# Editing a nanobody against cytochrome c

The target is cytochrome c from a Bacteroidia bacterium: MKKQSKLQYPIVLALSCILASSAFTDPQIPWVAPEAVNKVENALPHSAEVVSLGKKLYESTCWTCHGLDGKGDGPAAATLQVKPADHTSLKIQSESDGAIFWKISTGRGDMQAYNKLFTVRERWALVHYIRSLSSKR

The starting nanobody, numbered sequentially like the target, is: EVQLVESGGGLVQAGGSLRLSCAASGSISGIDAMGWYRQAPGKQRVVVASIFSSGIIDYSNSVKGRFTISRDNAKNTVYLQMNSLKPEDTAVYYCWLLNDGMEQYWGQGTQVTVSS

The two are predicted to dock like this:
Amino acid sequence: MKKQSKLQYPIVLALSCILASSAFTDPQIPWVAPEAVNKVENALPHSAEVVSLGKKLYESTCWTCHGLDGKGDGPAAATLQVKPADHTSLKIQSESDGAIFWKISTGRGDMQAYNKLFTVRERWALVHYIRSLSSKR
Amino acid sequence: EVQLVESGGGLVQAGGSLRLSCAASGSISGIDAMGWYRQAPGKQRVVVASIFSSGIIDYSNSVKGRFTISRDNAKNTVYLQMNSLKPEDTAVYYCWLLNDGMEQYWGQGTQVTVSS
């Protein structure tokens, strides 16, 4: 009996190939936030308390890839297709607060989106902590 | 589609007090935060106080202990009580609202001038 089961397999395989192709093409493109997010201002005043909150979150979640000092050298970094950003670098430190917030929120490739895991306040606190990492360059 | 209406600015002597208020209206689908920024002459606009939907409040170090932010959720209105005002507090104060993560709305600003 020659049923339509073979016709349904190509659709599933095509979807799988699309997902795989997206993963391979993204790591070589520079990660540039939309220009509009550069206008978005940090919702949190700078304070020792906010930086400490950001540090706590970073050390619970971000460090395995970015490292405890933020240099992109965490224990999982070698397994990733794209090197984690060095948060101490002038390249990252020259980005706007809105761009950093957007990247944390949206994710790309091996860096997952955090808009569902961290509140808006917590993501802005991570931005404050990332700014403090410039002293470790 | 969000409109912010500010009031309460003015001229006051050092050591004095002012209360700012700001009412939000329009199509509000999810307020993440409301707050106050200020811009002193020749300086970048900076956040001085924020109140988040959770009720968590954050102040800049320069105003902590002197300024109090509060919110009336039923009216979508935020207030800034400014006590012990200093000449350094002279700025245009902007009401601010963050909606749906990254949608920012700004009031037109109200001048606060603190004279010695």

All structures and outcomes here are computed predictions, not laboratory measurements.

1. I56V shortens the binder's Ile56, a CDR2 residue that rests against target Arg121. The predicted hold on the target is neither tighter nor looser, so the starting design remains the template, the best design so far. Val56 still reaches Arg121, which suggests that this contact does not need isoleucine's extra carbon.

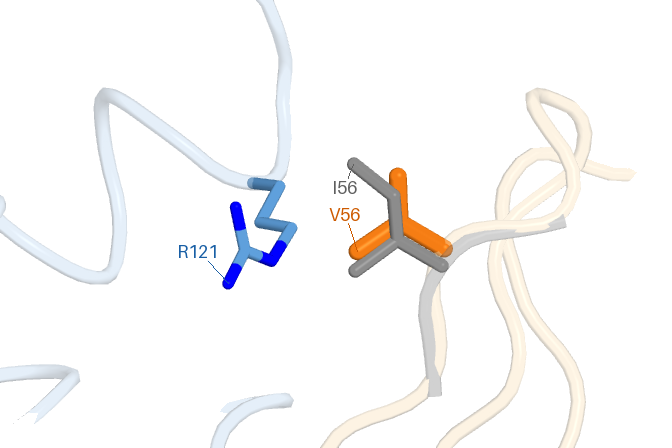
I56V is shown beside target Arg121, with the old side chain gray, the new one orange and the target blue. Dashes in these pictures mark polar contacts in a single prediction; the discussion ignores those that don't recur across predictions.

2. F52R+I56T+Q104L alters three binder contacts. In CDR2, Phe52 lies against target Ala43, Leu44 and Arg121, and Ile56 against Arg121; in CDR3, Gln104 touches target Val40 and hydrogen-bonds to the Glu41 backbone. The variant is predicted to bind far more loosely than the template. No reliable complex emerges. A positive charge near Arg121 and the loss of a hydrogen-bonding amide are plausible causes, but neither is isolated.

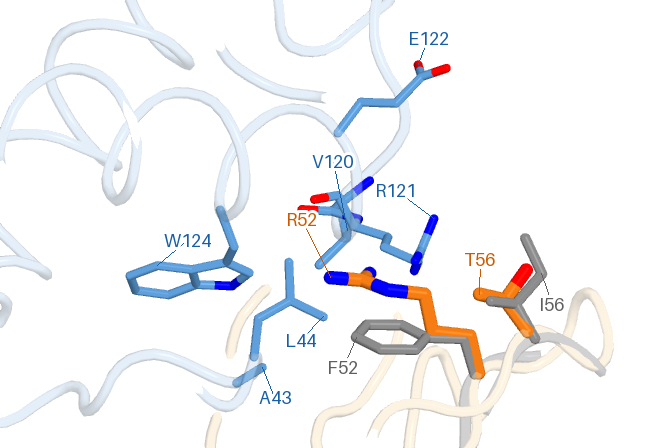
F52R and I56T are laid onto the template's pose, with target Ala43, Leu44, Val120 and Arg121.

3. S50L replaces the binder's Ser50, in CDR2, which hydrogen-bonds to the backbone of target Ala43. Predicted affinity decreases sharply. Leu50 only grazes target Ala43, Leu44 and Pro45. In the binder's framework, Tyr37 loses its contacts with target Glu41 and Asn42, and Arg45 its salt bridge to Glu41. A larger side chain without a hydroxyl probably keeps this target loop from seating.

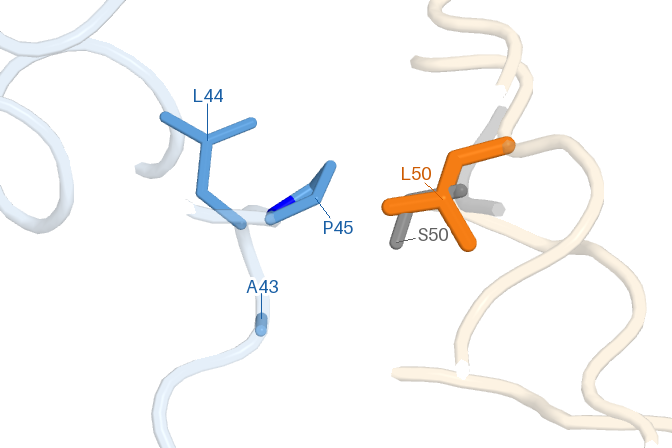
S50L is shown with target Ala43, Leu44 and Pro45.

4. D32R reverses the charge of the binder's Asp32, a CDR1 residue touching target Val120. The computed verdict on binding is a loss. The nanobody sits differently, with Arg32 against target Val40. A long, positive side chain may be poorly suited to the helical patch around Val120, which carries Arg121 and Arg123.

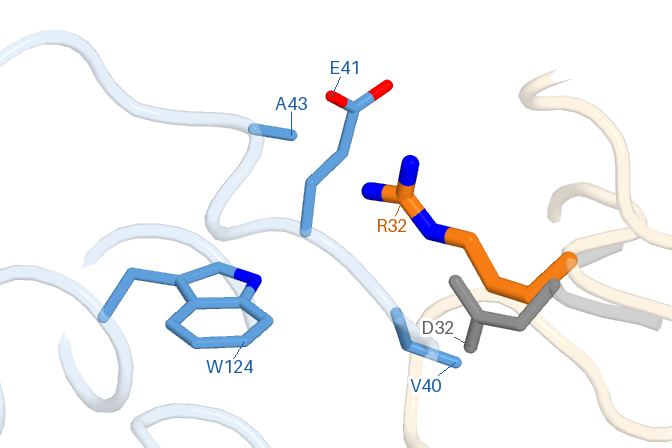
D32R is shown with target Val40, Glu41, Ala43 and Trp124, the old binder laid onto the new pose.

5. I56V+L98V+Q104L changes the binder's Ile56, which meets target Arg121; Leu98 in CDR3, which brushes target Val120 and Trp124; and Gln104, which engages target Val40 and the Glu41 backbone. Modelled affinity is greatly diminished versus the template. The binder cannot be placed with confidence. Since I56V alone is neutral, suspicion falls on the shorter side chain at 98, the missing amide at 104, or both.

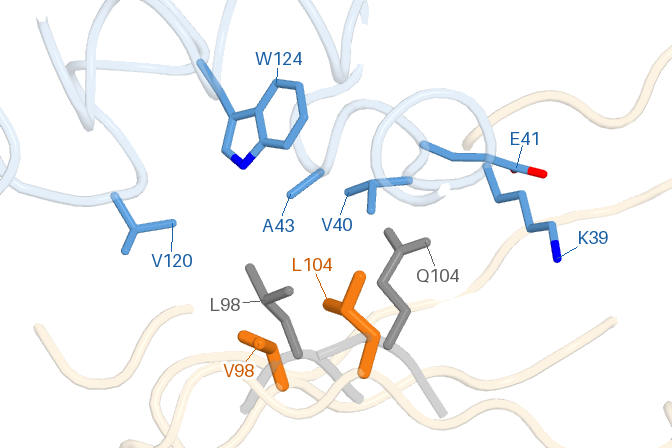
Q104L and L98V are laid onto the template's pose, with target Val40, Glu41, Val120 and Trp124.

6. Y59M replaces the binder's Tyr59, a CDR2 residue in marginal contact with target Pro45. The predicted hold on the target is looser. The nanobody adopts another pose, in which Met59 makes no consistent target contact. So slight an original contact hardly explains the result; the ring may instead support the shape of CDR2.

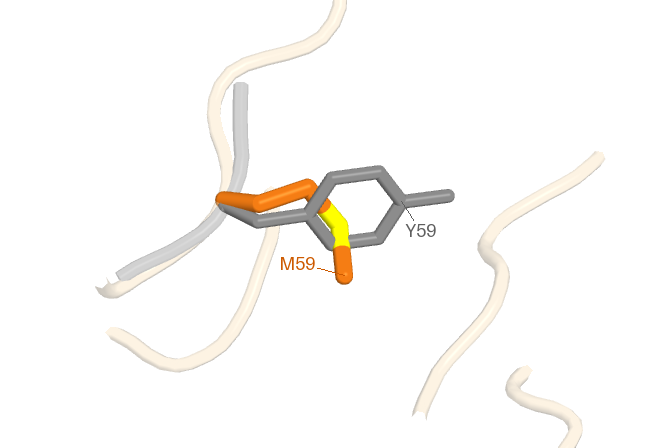
Y59M is shown with the old binder laid onto the new pose and no target residue near enough to draw.

7. Y59I puts a β-branched side chain in place of the same binder tyrosine, next to target Pro45. This variant is expected to bind far more loosely than the template. It has no dependable docking arrangement. Together with Y59M, this suggests that hydrophobicity alone cannot replace tyrosine's ring or hydroxyl.

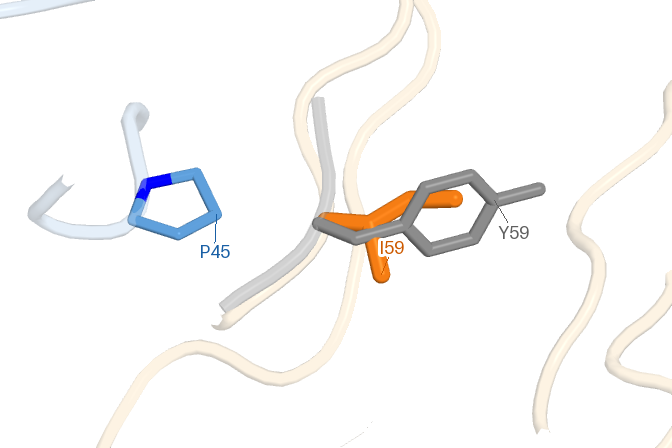
Y59I is laid onto the template's pose, with target Pro45.

8. F52L+D58N+Q104I removes the binder's ring beside target Ala43, Leu44 and Arg121, and its amide at the target Glu41 backbone. It also neutralizes Asp58 in CDR2, which touches target Leu44 and Pro45 and forms a salt bridge with Arg121. Predicted affinity falls steeply. The modelled complex is too uncertain to supply contacts, and any of the three edits could be responsible.

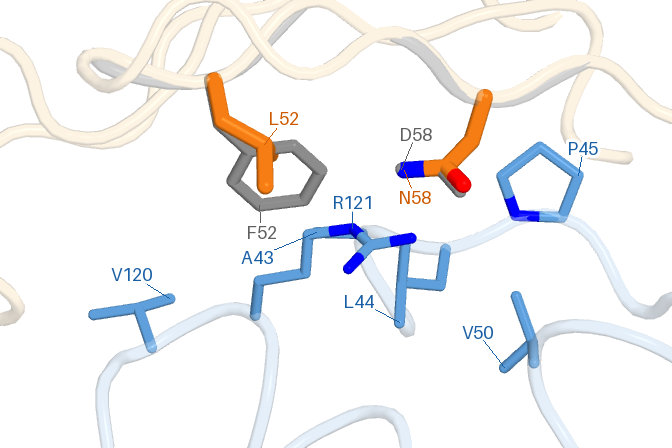
D58N and F52L are laid onto the template's pose, with target Ala43, Leu44, Pro45 and Arg121.

9. S50Y places an aromatic ring where the binder's Ser50 bonds to the backbone of target Ala43. The computed verdict is a large loss of binding. No convincing placement is found. Tyrosine has a hydroxyl but carries it much farther out, so, as with leucine, the likely difficulty is bulk against the target loop.

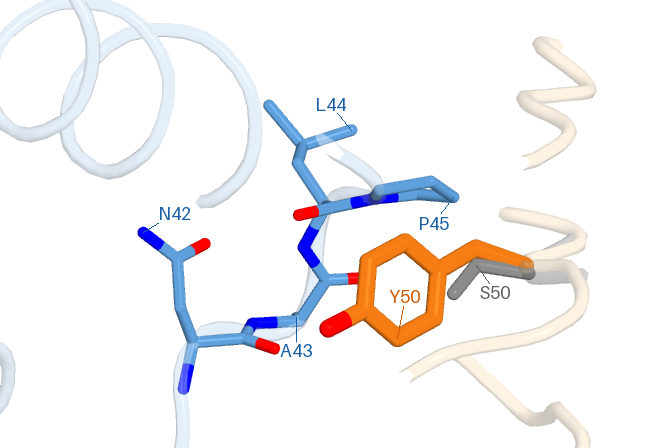
S50Y is laid onto the template's pose, with target Asn42, Ala43, Leu44 and Pro45.

10. G101A adds a methyl group to the binder's Gly101, in CDR3, which lightly touches target Phe101 and Val120. Predicted affinity improves, and this variant becomes the template. Ala101 has no persistent target contact, but binder Phe52 now also reaches target Val120, while framework Lys64 loses its salt bridge to target Glu49. The benefit seems indirect: alanine may restrict CDR3 to a useful shape.

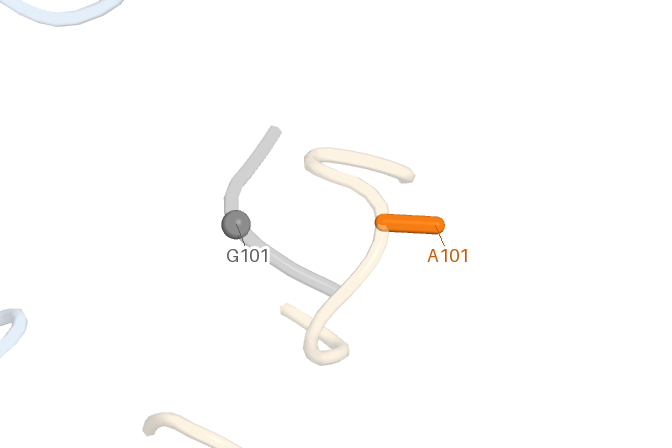
G101A is shown with the old binder laid onto the new pose and no target residue near enough to draw.

11. I56V+I57T+N99T combines the shortening of binder Ile56, beside target Arg121, with edits to Ile57 in CDR2 and Asn99 in CDR3, neither of which steadily touches the target. The predicted hold is tighter, and all three edits enter the template. Val56 keeps its contact, and neither threonine gains one. Binder Gln104 now also lies against target Glu41, while binder Arg45 loses its salt bridge to that residue. The earlier neutrality of I56V points toward the threonines, but neither is tested alone, and the contacts offer no clear explanation.

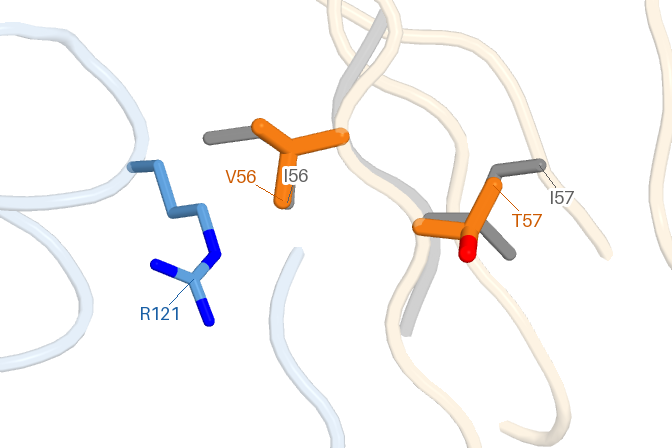
I56V and I57T are shown with target Arg121.

12. S50L+F52R+D58S changes three of the binder's CDR2 residues. Ser50 bonds to the target Ala43 backbone, Phe52 spans target Ala43, Leu44, Val120 and Arg121, and Asp58 pairs with Arg121 while touching Leu44 and Pro45. The variant is predicted to bind far more loosely than the template. Its position on the target is unresolved. S50L is already damaging alone in the starting design, and adding a positive charge while removing a negative one near Arg121 may compound the harm.

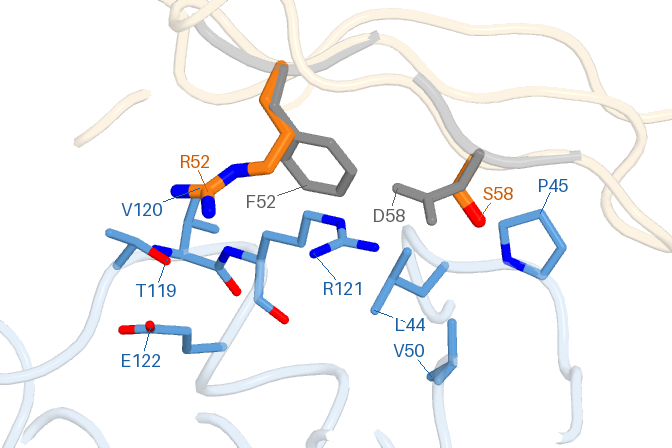
F52R and D58S are laid onto the template's pose, with target Leu44, Pro45, Val120 and Arg121.

13. D32G removes the side chain with which binder Asp32 meets target Val120. The variant's computed affinity decreases. Gly32 scarcely reaches Val120, and binder Gln104 trades its packing against target Glu41 for a hydrogen bond to the Lys39 backbone. Both glycine and arginine give up the negative charge and the close Val120 contact, so either feature may matter.

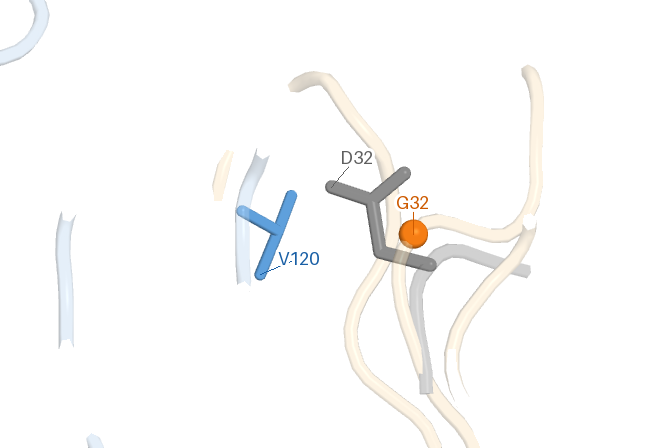
D32G is shown with target Val120.

14. D32M+F52W+V56W enlarges three binder residues: Asp32 at target Val120, Val56 at target Arg121, and Phe52, which touches both as well as Ala43 and Leu44. The prediction is a large loss of binding. No trustworthy complex results. Crowding around Val120 and Arg121 is a reasonable inference, though it cannot be assigned to one edit.

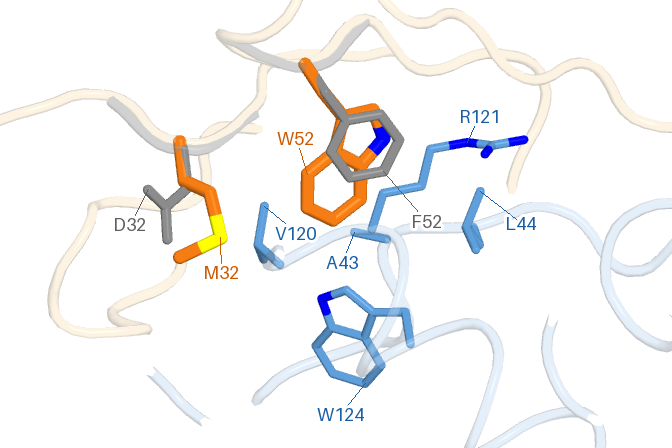
F52W and D32M are laid onto the template's pose, with target Ala43, Leu44, Val120, Arg121 and Trp124.

15. M102I replaces the binder's Met102, a CDR3 residue lying against target Val37, Val40, Gly98, Phe101 and Trp102. Modelled affinity improves over the template, and the edit is carried forward. Ile102 retains only the contacts with the helical residues Phe101 and Trp102, so broader contact is not the explanation. A less flexible hydrophobic side chain may settle against these rings at a smaller cost in entropy.

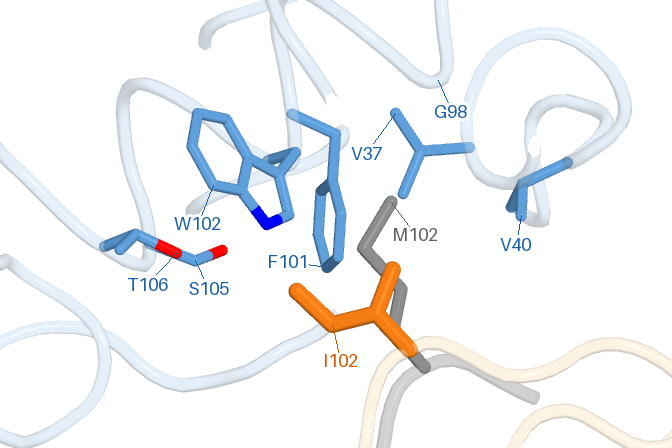
M102I is shown with target Val37, Val40, Gly98, Phe101 and Trp102.

16. F52I substitutes an aliphatic side chain for the binder's ring that spans target Ala43, Leu44, Val120 and Arg121. The predicted hold on the target is far looser. The nanobody shifts, bringing Ile52 against target Lys116 and Thr119. Binder Asp32 leaves target Val120 for a salt bridge with Arg123, binder Tyr37 moves from target Glu41 and Asn42 to Ala43, and binder Ser54 bonds to the Lys116 backbone. These new contacts apparently cannot replace a flat ring that seats the binder across loop and helix.

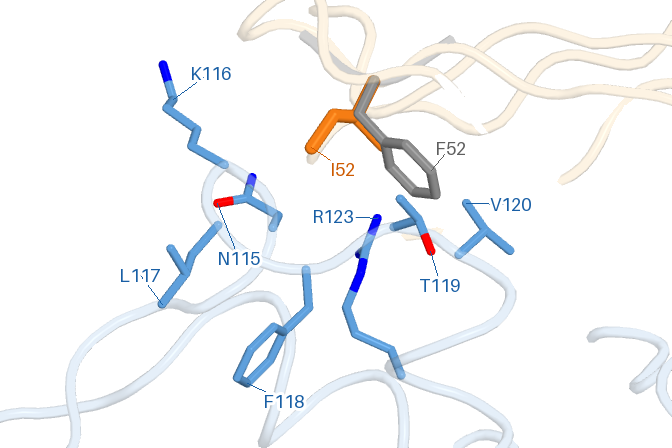
F52I is shown with target Lys116, Thr119, Val120 and Arg123, the old binder laid onto the new pose.

The best design carries I56V+I57T+N99T+G101A+M102I and is predicted to bind far more tightly than the start, with a confidently modelled interface.

Its sequence is: EVQLVESGGGLVQAGGSLRLSCAASGSISGIDAMGWYRQAPGKQRVVVASIFSSGVTDYSNSVKGRFTISRDNAKNTVYLQMNSLKPEDTAVYYCWLLTDAIEQYWGQGTQVTVSS

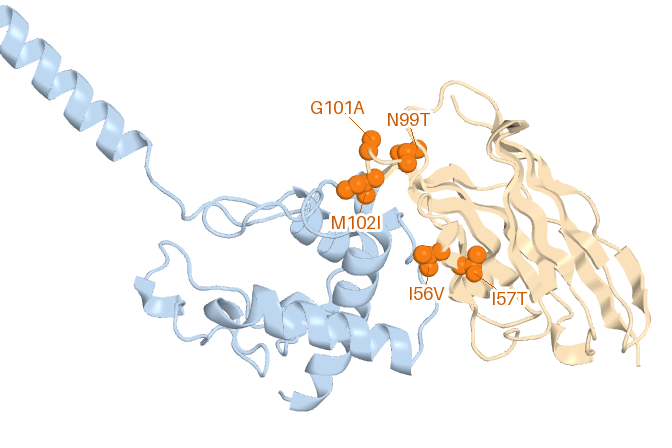
The whole final complex is shown with the target pale blue, the binder pale orange and the side chains that differ from the start as orange spheres.

The predictions favor a binder that joins the target's loop from Val40 to Pro45 with its helical patch at Val120 and Arg121. CDR2 does much of this through a small hydrogen-bonding serine at 50, a phenylalanine at 52, and valine or isoleucine at 56. Binder Asp58 pairs with target Arg121, and binder Gln104 bonds to the target Glu41 backbone; both look worth keeping, although neither is edited alone. The binder's Tyr37, Val47, Trp96 and Trp106 also line the loop, but alternatives there are untested.

Around this core, the predictions favor binder Asp32 against target Val120 and a branched hydrophobic Ile102 against target Phe101 and Trp102, while binder Leu98 meets target Trp124. Binder residues with little or no direct contact also count: Tyr59, Ala101 and, as a group with Val56, Thr57 and Thr99. The salt bridges from framework Arg45 and Lys64 appear dispensable.

The binder edits to avoid are bulk at 50, replacement of Phe52 or Tyr59, and arginine or glycine at 32. On the weaker evidence of combined edits, the predictions also disfavor added positive charge or several enlarged side chains near target Arg121.